# A nanobody against a T9SS type A sorting domain

The target was a bacterial T9SS type A sorting domain-containing protein, possibly just one domain of it.

Target sequence: MENYNELPRNYALYDNYPNTFNPTTIIHYEIPKISNVTLTIYNMNGQVVERLVNQKQEPGFYSVNWDAGNVSTGVYFYRIEADGFQQVKKMLLIK

Starting nanobody: DVQLQASGGGSVQAGGSLRLSCVASQNIDRFVVVGWYRQVPGSQRERVALIIAEYITYAGSVEGRFTISRDNAKNSIYLQMNNLKPEDSAVYYCRAERRTEYWGQGTQVTVSS

Predicted complex (target, then binder):
């Protein structure tokens, strides 16, 4: 029943939504094969704020919630690493 | 394990320039955060200039005077420091991070008035 189009063909990291946000946003990504995945939040000082994902994941589409209630208004970055794939995107928290 | 070697520090008069270099022992293409921090004795290490993926950020006190760059082919990170001021005097440390952070041993910058 499930056709081949329901599994991703490529790694991808998408823009968070909402952006801007307060204090919650959703980060979407996709994995085409089993991968060791990390998803990490950095602040503008290059410091790790939180590691949202750090596990082996099966192929699929993923959504991860970030609740930024305990950090300051500002620019944050989210980085995915999934085996050989890496991408970073920017998001803006306005409280 | 990655080793970072910082160099290029020295003594200059106010208004002068220095170029810092940081050479990594391994390829740094996949390091998400690379850049420079500085520390004055008794204070916390502070951000000077970072490259976070495609985004470059500077401390407000150095913006317009300092320029960060990286050369992945040479496994190197650079900091061009122009119009130096006495308050820029510090030990400058390079940093590179992928899953784990690595620090250089620092290079002293001393700016006299």
């Amino acid at each position: 029943m499930e056709n081949y189009n329901e599994l991703p063909r490529n790694y991808a990291l998408y823009d968070n939504y909402p952006n801007t946000f307060n204090p919650t946003t959703i980060i979407h990504y996709e994995i085409p094969k089993i991968s060791n995945v990390t998803l990490t939040i950095y602040n503008m000082n290059g410091q790790v704020v939180e590691r949202l994902v750090n596990q082996k994941q099966e192929p699929g589409f993923y959504s991860v919630n970030w609740d930024a209630g305990n950090v300051s208004t500002g620019v944050y970055f989210y980085r995915i690493e999934a085996d050989g794939f890496q991408q970073v995107k920017k998001m803006l928290l306005i409280k | 394990d990655v080793q970072l070697q910082a160099s290029g520090g020295g003594s200059v008069q106010a208004g002068g320039s220095l170029r810092l270099s940081c050479v990594a022992s391994q390829n740094i293409d996949r390091f998400v955060v690379v850049g420079w921090y500085r520390q004055v004795p008794g204070s916390q290490r502070e951000r000077v200039a970072l490259i976070i993926a495609e985004y470059i950020t500077y401390a407000g006190s150095v913006e317009g005077r300092f320029t960060i760059s990286r050369d992945n082919a040479k496994n190197s990170i650079y900091l061009q420091m122009n119009n130096l001021k006495p308050e820029d005097s510090a030990v400058y440390y390079c940093r590179a991070e992928r899953r784990t952070e690595y620090w250089g041993q620092g290079t002293q910058v001393t700016v006299s008035s």

The effects described here were judged at the interface of computer-predicted structures, and none was measured. Numbering runs sequentially along each chain, without an antibody scheme.

The nanobody lay across several target strands and their connecting loops. In CDR1, V32 and V33 rested on target Y42, and R30 reached target G84 and Q86. In CDR2, I52, A53 and Y55 covered target F77, V88 and K90. Binder Y37, R47 and R95 hydrogen-bonded to the backbone of the target's M44–G46 loop, while CDR3 residues R98 and R99 formed salt bridges with target E81.

Each round changed the best binder so far, called the reference, and was compared with it.

## CDR2 and the target's M44–G46 loop

Round 1 changed I to M at position 52, and predicted binding was about the same. Isoleucine had contacted target F77, and the longer methionine also reached target Y42 and V88. Binder Y55 gained contact with V88, but binder V32 lost Y42, so the gains may have been offset. The reference stayed.

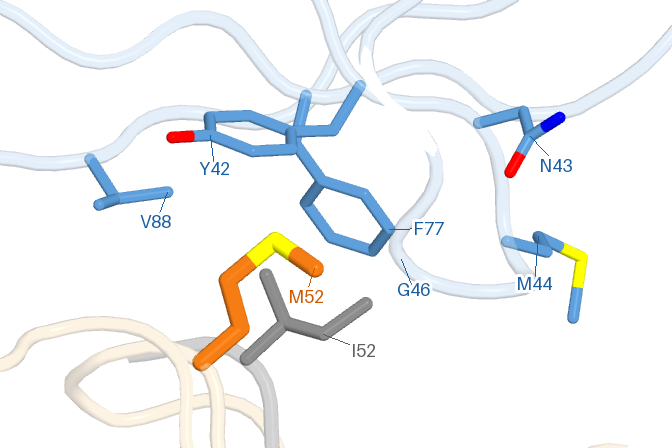
I to M at position 52, with the old side chain gray, the new one orange, and target residues including Y42, F77 and V88 blue. In every panel, a dashed line is a polar contact in that particular model; the text goes by what most predictions agree on, which may be fewer bonds.

Round 2 combined T to D at position 57 with R to G at position 95, and was predicted to diminish binding sharply. No reliable pose emerged. Threonine had grazed target M44, and arginine had hydrogen-bonded to the backbone of target G46. A charge beside methionine or the missing bond could have been responsible, and both changes were dropped.

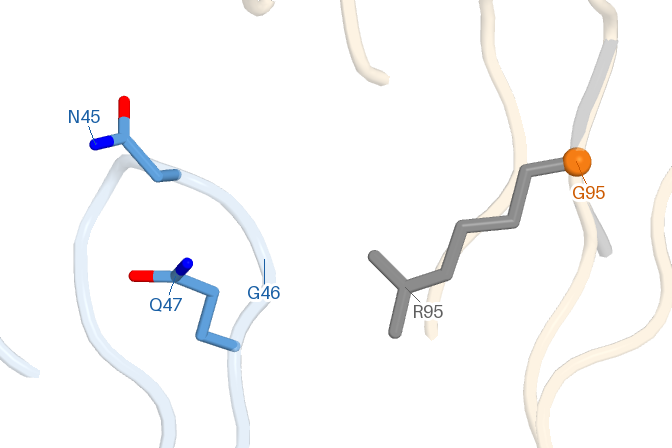
R to G at position 95, laid onto the earlier pose, near target N45, G46 and Q47.

## CDR1 and CDR2 along the target's strands

Round 3 changed V to I at both positions 32 and 33, which was predicted to boost binding. Residue 32 kept target R79 and traded Y42 for V88, while residue 33 stayed on Y42. Binder E97 gained a salt bridge to R79, binder R98 no longer sat close to that like charge, and binder T57 settled against target M44. Slightly larger hydrophobic side chains probably fitted better, though neither could be credited alone. This became the reference.

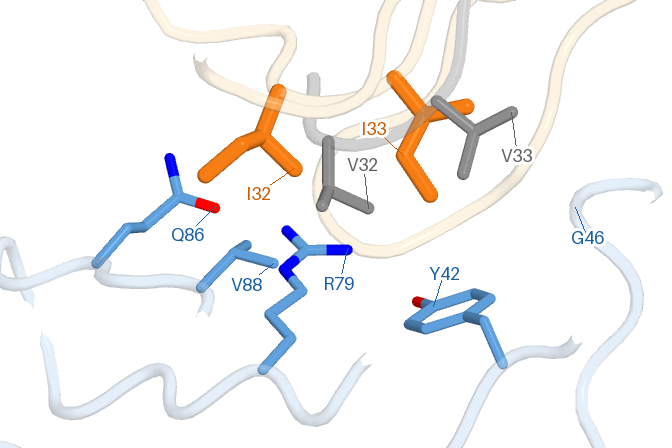
V to I at positions 32 and 33, with target Y42, R79, Q86 and V88.

In round 4, I to E at position 32 made predicted binding much weaker. Glutamate might have seemed a natural partner for target R79, but it lost isoleucine's contact there and lay against target Q86 and V88. The salt bridge from binder E97 to R79 also disappeared. A charge probably suited this partly nonpolar site poorly, and I32 was kept.

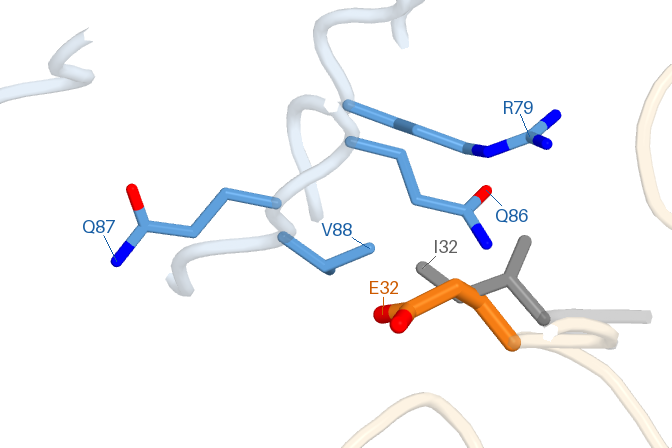
I to E at position 32, with target R79, Q86, Q87 and V88.

Round 5 changed T to L at position 57, giving what was expected to be a stronger binder. Threonine had touched only target M44, whereas leucine spanned M44 and F77. Binder I52 also gained target Y42, although binder R47 lost a hydrogen bond to target N45. Covering two hydrophobic side chains plausibly outweighed that loss, and L57 joined the reference.

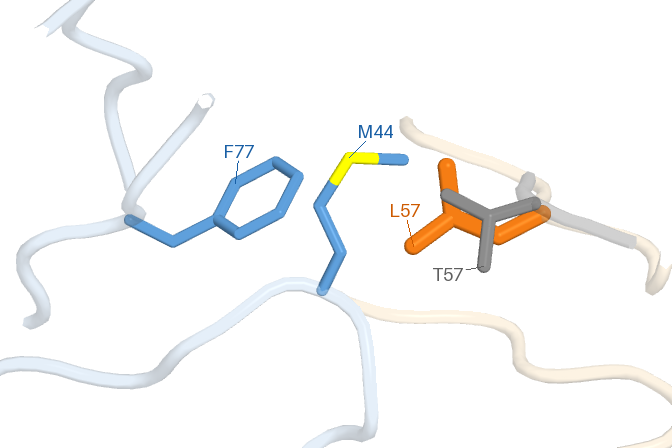
T to L at position 57, with target M44 and F77.

With R to W at position 30 in round 6, predicted binding was weaker. The backbone hydrogen bond to target Q86 survived, tryptophan leaned on target G84, and binder R98 added contact with target E81. These contacts did not explain the decline. R30 was retained.

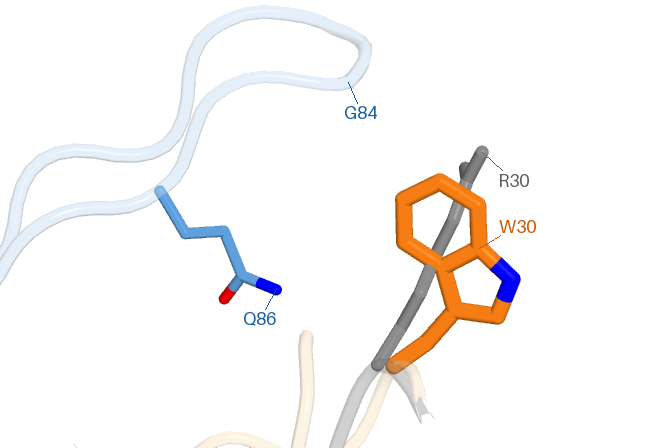
R to W at position 30, with target G84 and Q86.

Round 7 tried L to Q at position 57 and was predicted to diminish binding greatly. Where leucine had nestled against target M44 and F77, glutamine only brushed them, and binder I52 lost target Y42. Binder R47 recovered its bond to target N45 and binder I32 reached target Q87, without compensating. The polar amide seemed a poor match for this greasy surface, so leucine stayed.

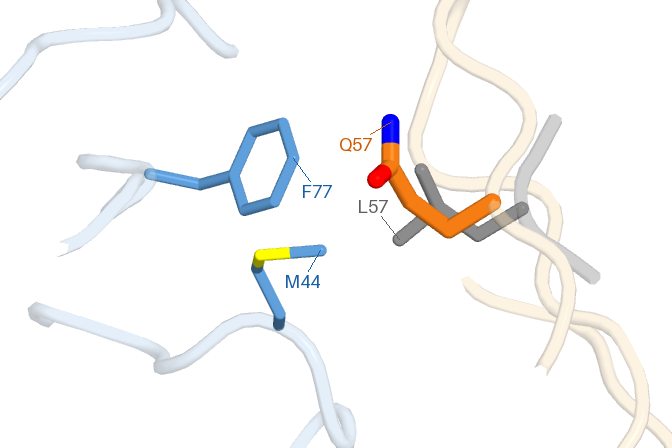
L to Q at position 57, with target M44 and F77.

Round 8 paired L to S at position 50 with Y to W at position 55, and predicted binding was far weaker. The variant could not be placed with confidence. Leucine had lightly touched the target's M44–G46 loop, and tyrosine had lain across target F77, V88 and K90. Serine may have removed support, or tryptophan may have been too bulky. Neither was kept.

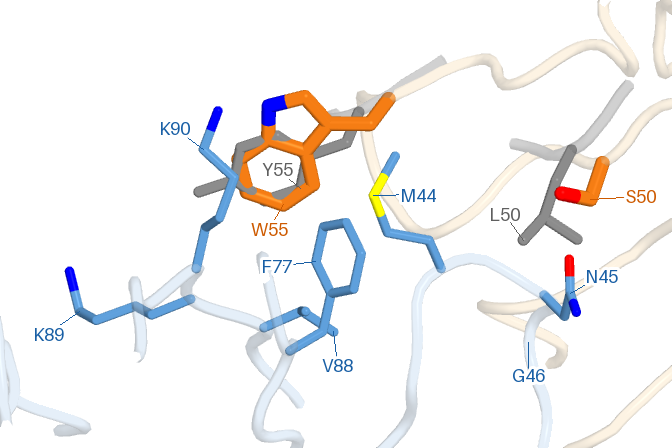
L to S at position 50 and Y to W at position 55, with target M44–G46, F77 and V88–K90.

Y to Q at position 55 and E to L at position 97, tested together in round 9, were expected to make a much weaker binder. No dependable pose was found. The pair removed both the aromatic ring over target F77 and the carboxylate that had bonded to target Y42 and R79. Either loss could have mattered, and the reference stood.

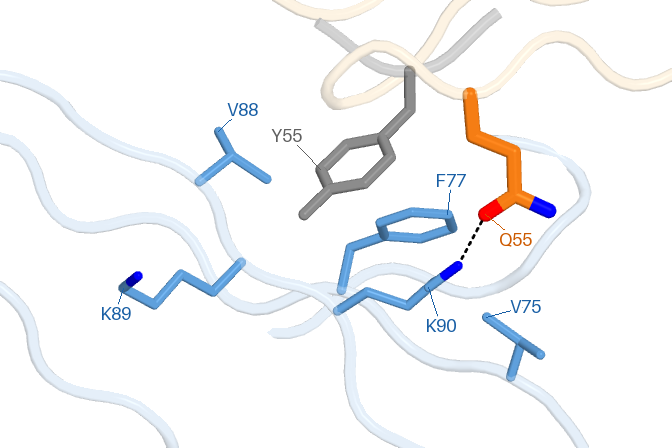
Y to Q at position 55, with target F77, V88, K89 and K90.

Round 10 changed I to N at position 32, and predicted binding was weaker. Asparagine hydrogen-bonded to target R79 and still touched Q86, but gave up V88. As with glutamate here, the bridge from binder E97 to R79 was lost. A new hydrogen bond apparently could not replace that bridge and the nonpolar fit, so isoleucine remained.

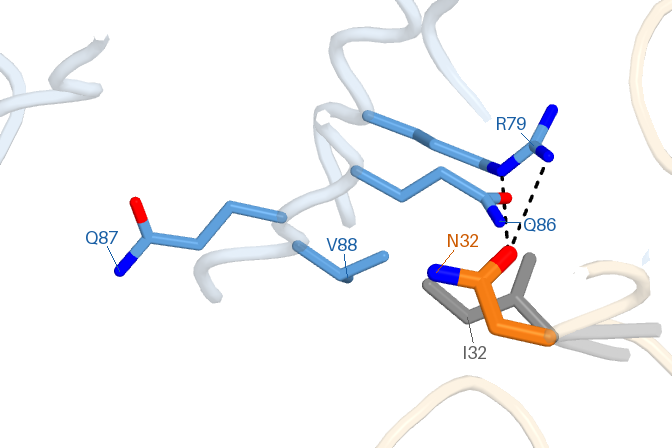
I to N at position 32, with target R79, Q86, Q87 and V88.

In round 11, L to P at position 50 was predicted to diminish binding severely. Leucine had skimmed target M44, N45 and G46, and proline skimmed only M44. Binder R47 swapped its bond to the M44 backbone for one to N45, and binder I52 lost target Y42. Proline lacks a backbone NH and may have distorted the strand leading into CDR2. It was discarded.

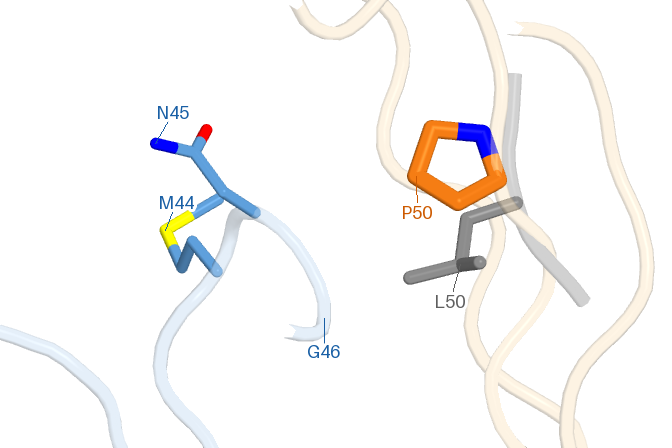
L to P at position 50, with target M44, N45 and G46.

## CDR2 over target Y42, F77 and V88

Round 12 changed I to G at position 52, leaving predicted binding far weaker. Isoleucine had sat among target Y42, F77 and V88, and with glycine there was no trustworthy pose. Removing the side chain probably left a hole in this hydrophobic cluster. The reference was unchanged.

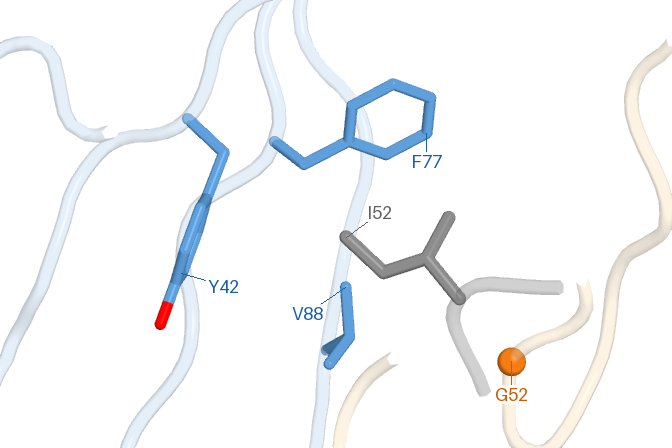
I to G at position 52, laid onto the earlier pose, with target Y42, F77 and V88.

I to E at position 52, in round 13, was expected to give a much weaker binder. Again the pose was uncertain. Glutamate offered bulk, but burying a charge against the same three residues would be costly. Alongside methionine and glycine, this suggested that the position needed both volume and nonpolar character. I52 stayed.

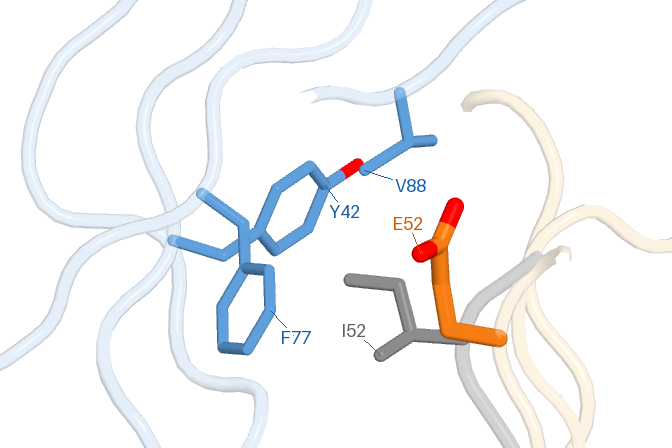
I to E at position 52, laid onto the earlier pose, with target Y42, F77 and V88.

Round 14 changed L to I at position 57, with essentially no effect on predicted binding. Both isomers covered target M44 and F77, and binder I52 lost target Y42 at little apparent cost. Hydrophobicity seemed to matter more here than branching. Leucine was retained.

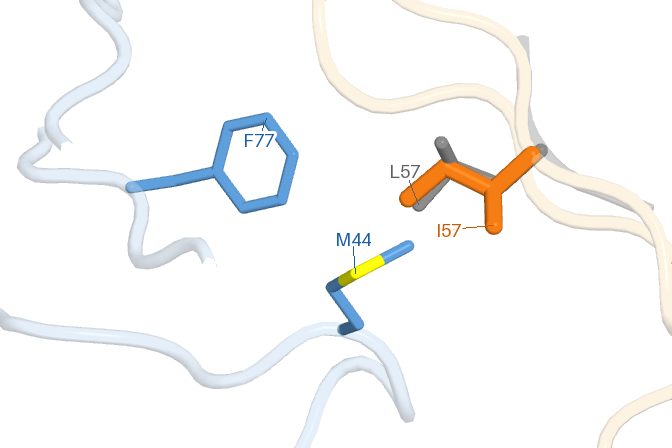
L to I at position 57, with target M44 and F77.

In round 15, A to G at position 53 was predicted to boost binding. Glycine kept only a faint trace of alanine's contact with target V88. However, binder Y55 gained contact with target K89 and a hydrogen bond to the K90 backbone, and binder I32 reached target Q87. Extra room or backbone freedom may have let the loop settle closer. This variant became the reference.

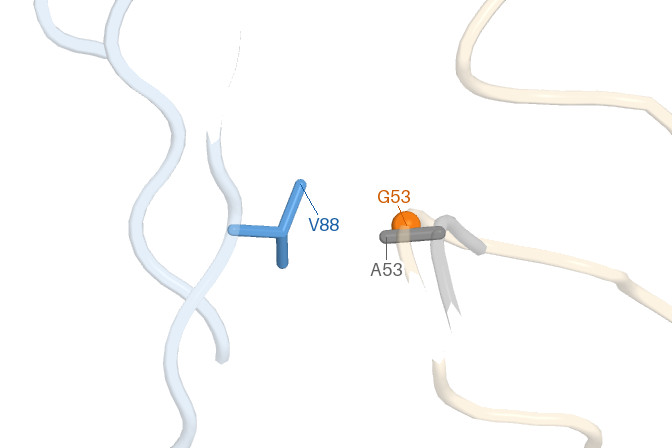
A to G at position 53, with target V88.

## CDR1, CDR2 and CDR3 around the contact surface

Round 16 combined I to Y at position 33 with E to Y at position 54, and predicted binding was much weaker. No convincing pose was obtained. Isoleucine had rested on target Y42, while glutamate had made no lasting contact. A ring at 33 may have crowded the interface, but the two effects could not be separated. Both were dropped.

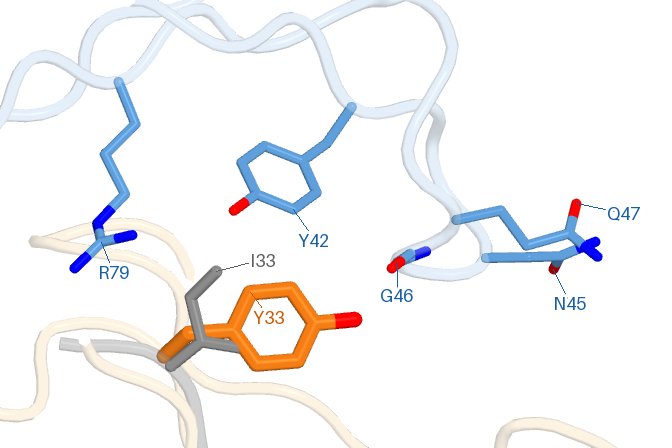
I to Y at position 33, with target Y42, N45, G46 and R79.

Round 17 changed T to D at position 100, and predicted binding was practically unchanged. Neither side chain made steady contact with the target, which probably explained why the charge was tolerated. Threonine stayed.

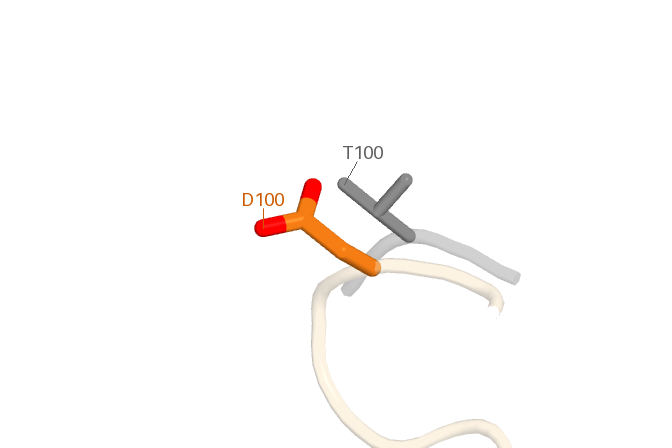
T to D at position 100, with no target residue close enough to be drawn.

## The whole interface

The best design came from round 15 and carried V to I at positions 32 and 33, A to G at position 53, and T to L at position 57. Its interface was modelled with confidence, and its predicted binding was far stronger than the starting design's.

Final nanobody: DVQLQASGGGSVQAGGSLRLSCVASQNIDRFIIVGWYRQVPGSQRERVALIIGEYILYAGSVEGRFTISRDNAKNSIYLQMNNLKPEDSAVYYCRAERRTEYWGQGTQVTVSS

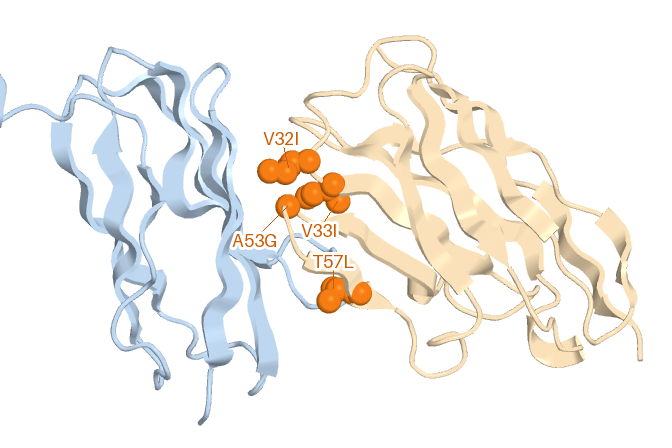
The final complex, with the target pale blue, the binder pale orange, and side chains that differ from the start as orange spheres.

The predictions favored medium-sized hydrophobic side chains over the target's nonpolar surface: isoleucine or methionine at binder position 52, leucine or isoleucine at 57, and the isoleucine pair at 32 and 33. They also favored glycine at 53, with Y55 lying along target V88–K90.

Polar contacts surrounded this patch. Binder Y37, R47 and R95 held the backbone of the target's M44–G46 loop, E97 paired with target R79, and R98 and R99 paired with target E81. None of these, nor Y55, was tested alone.

The predictions disfavored the polar or charged replacements tried at 32, 52 and 57, as well as glycine at 52, proline at 50 and tryptophan at 30. Larger aromatic rings at 33 and 55 warranted caution, though each was tried only alongside another change.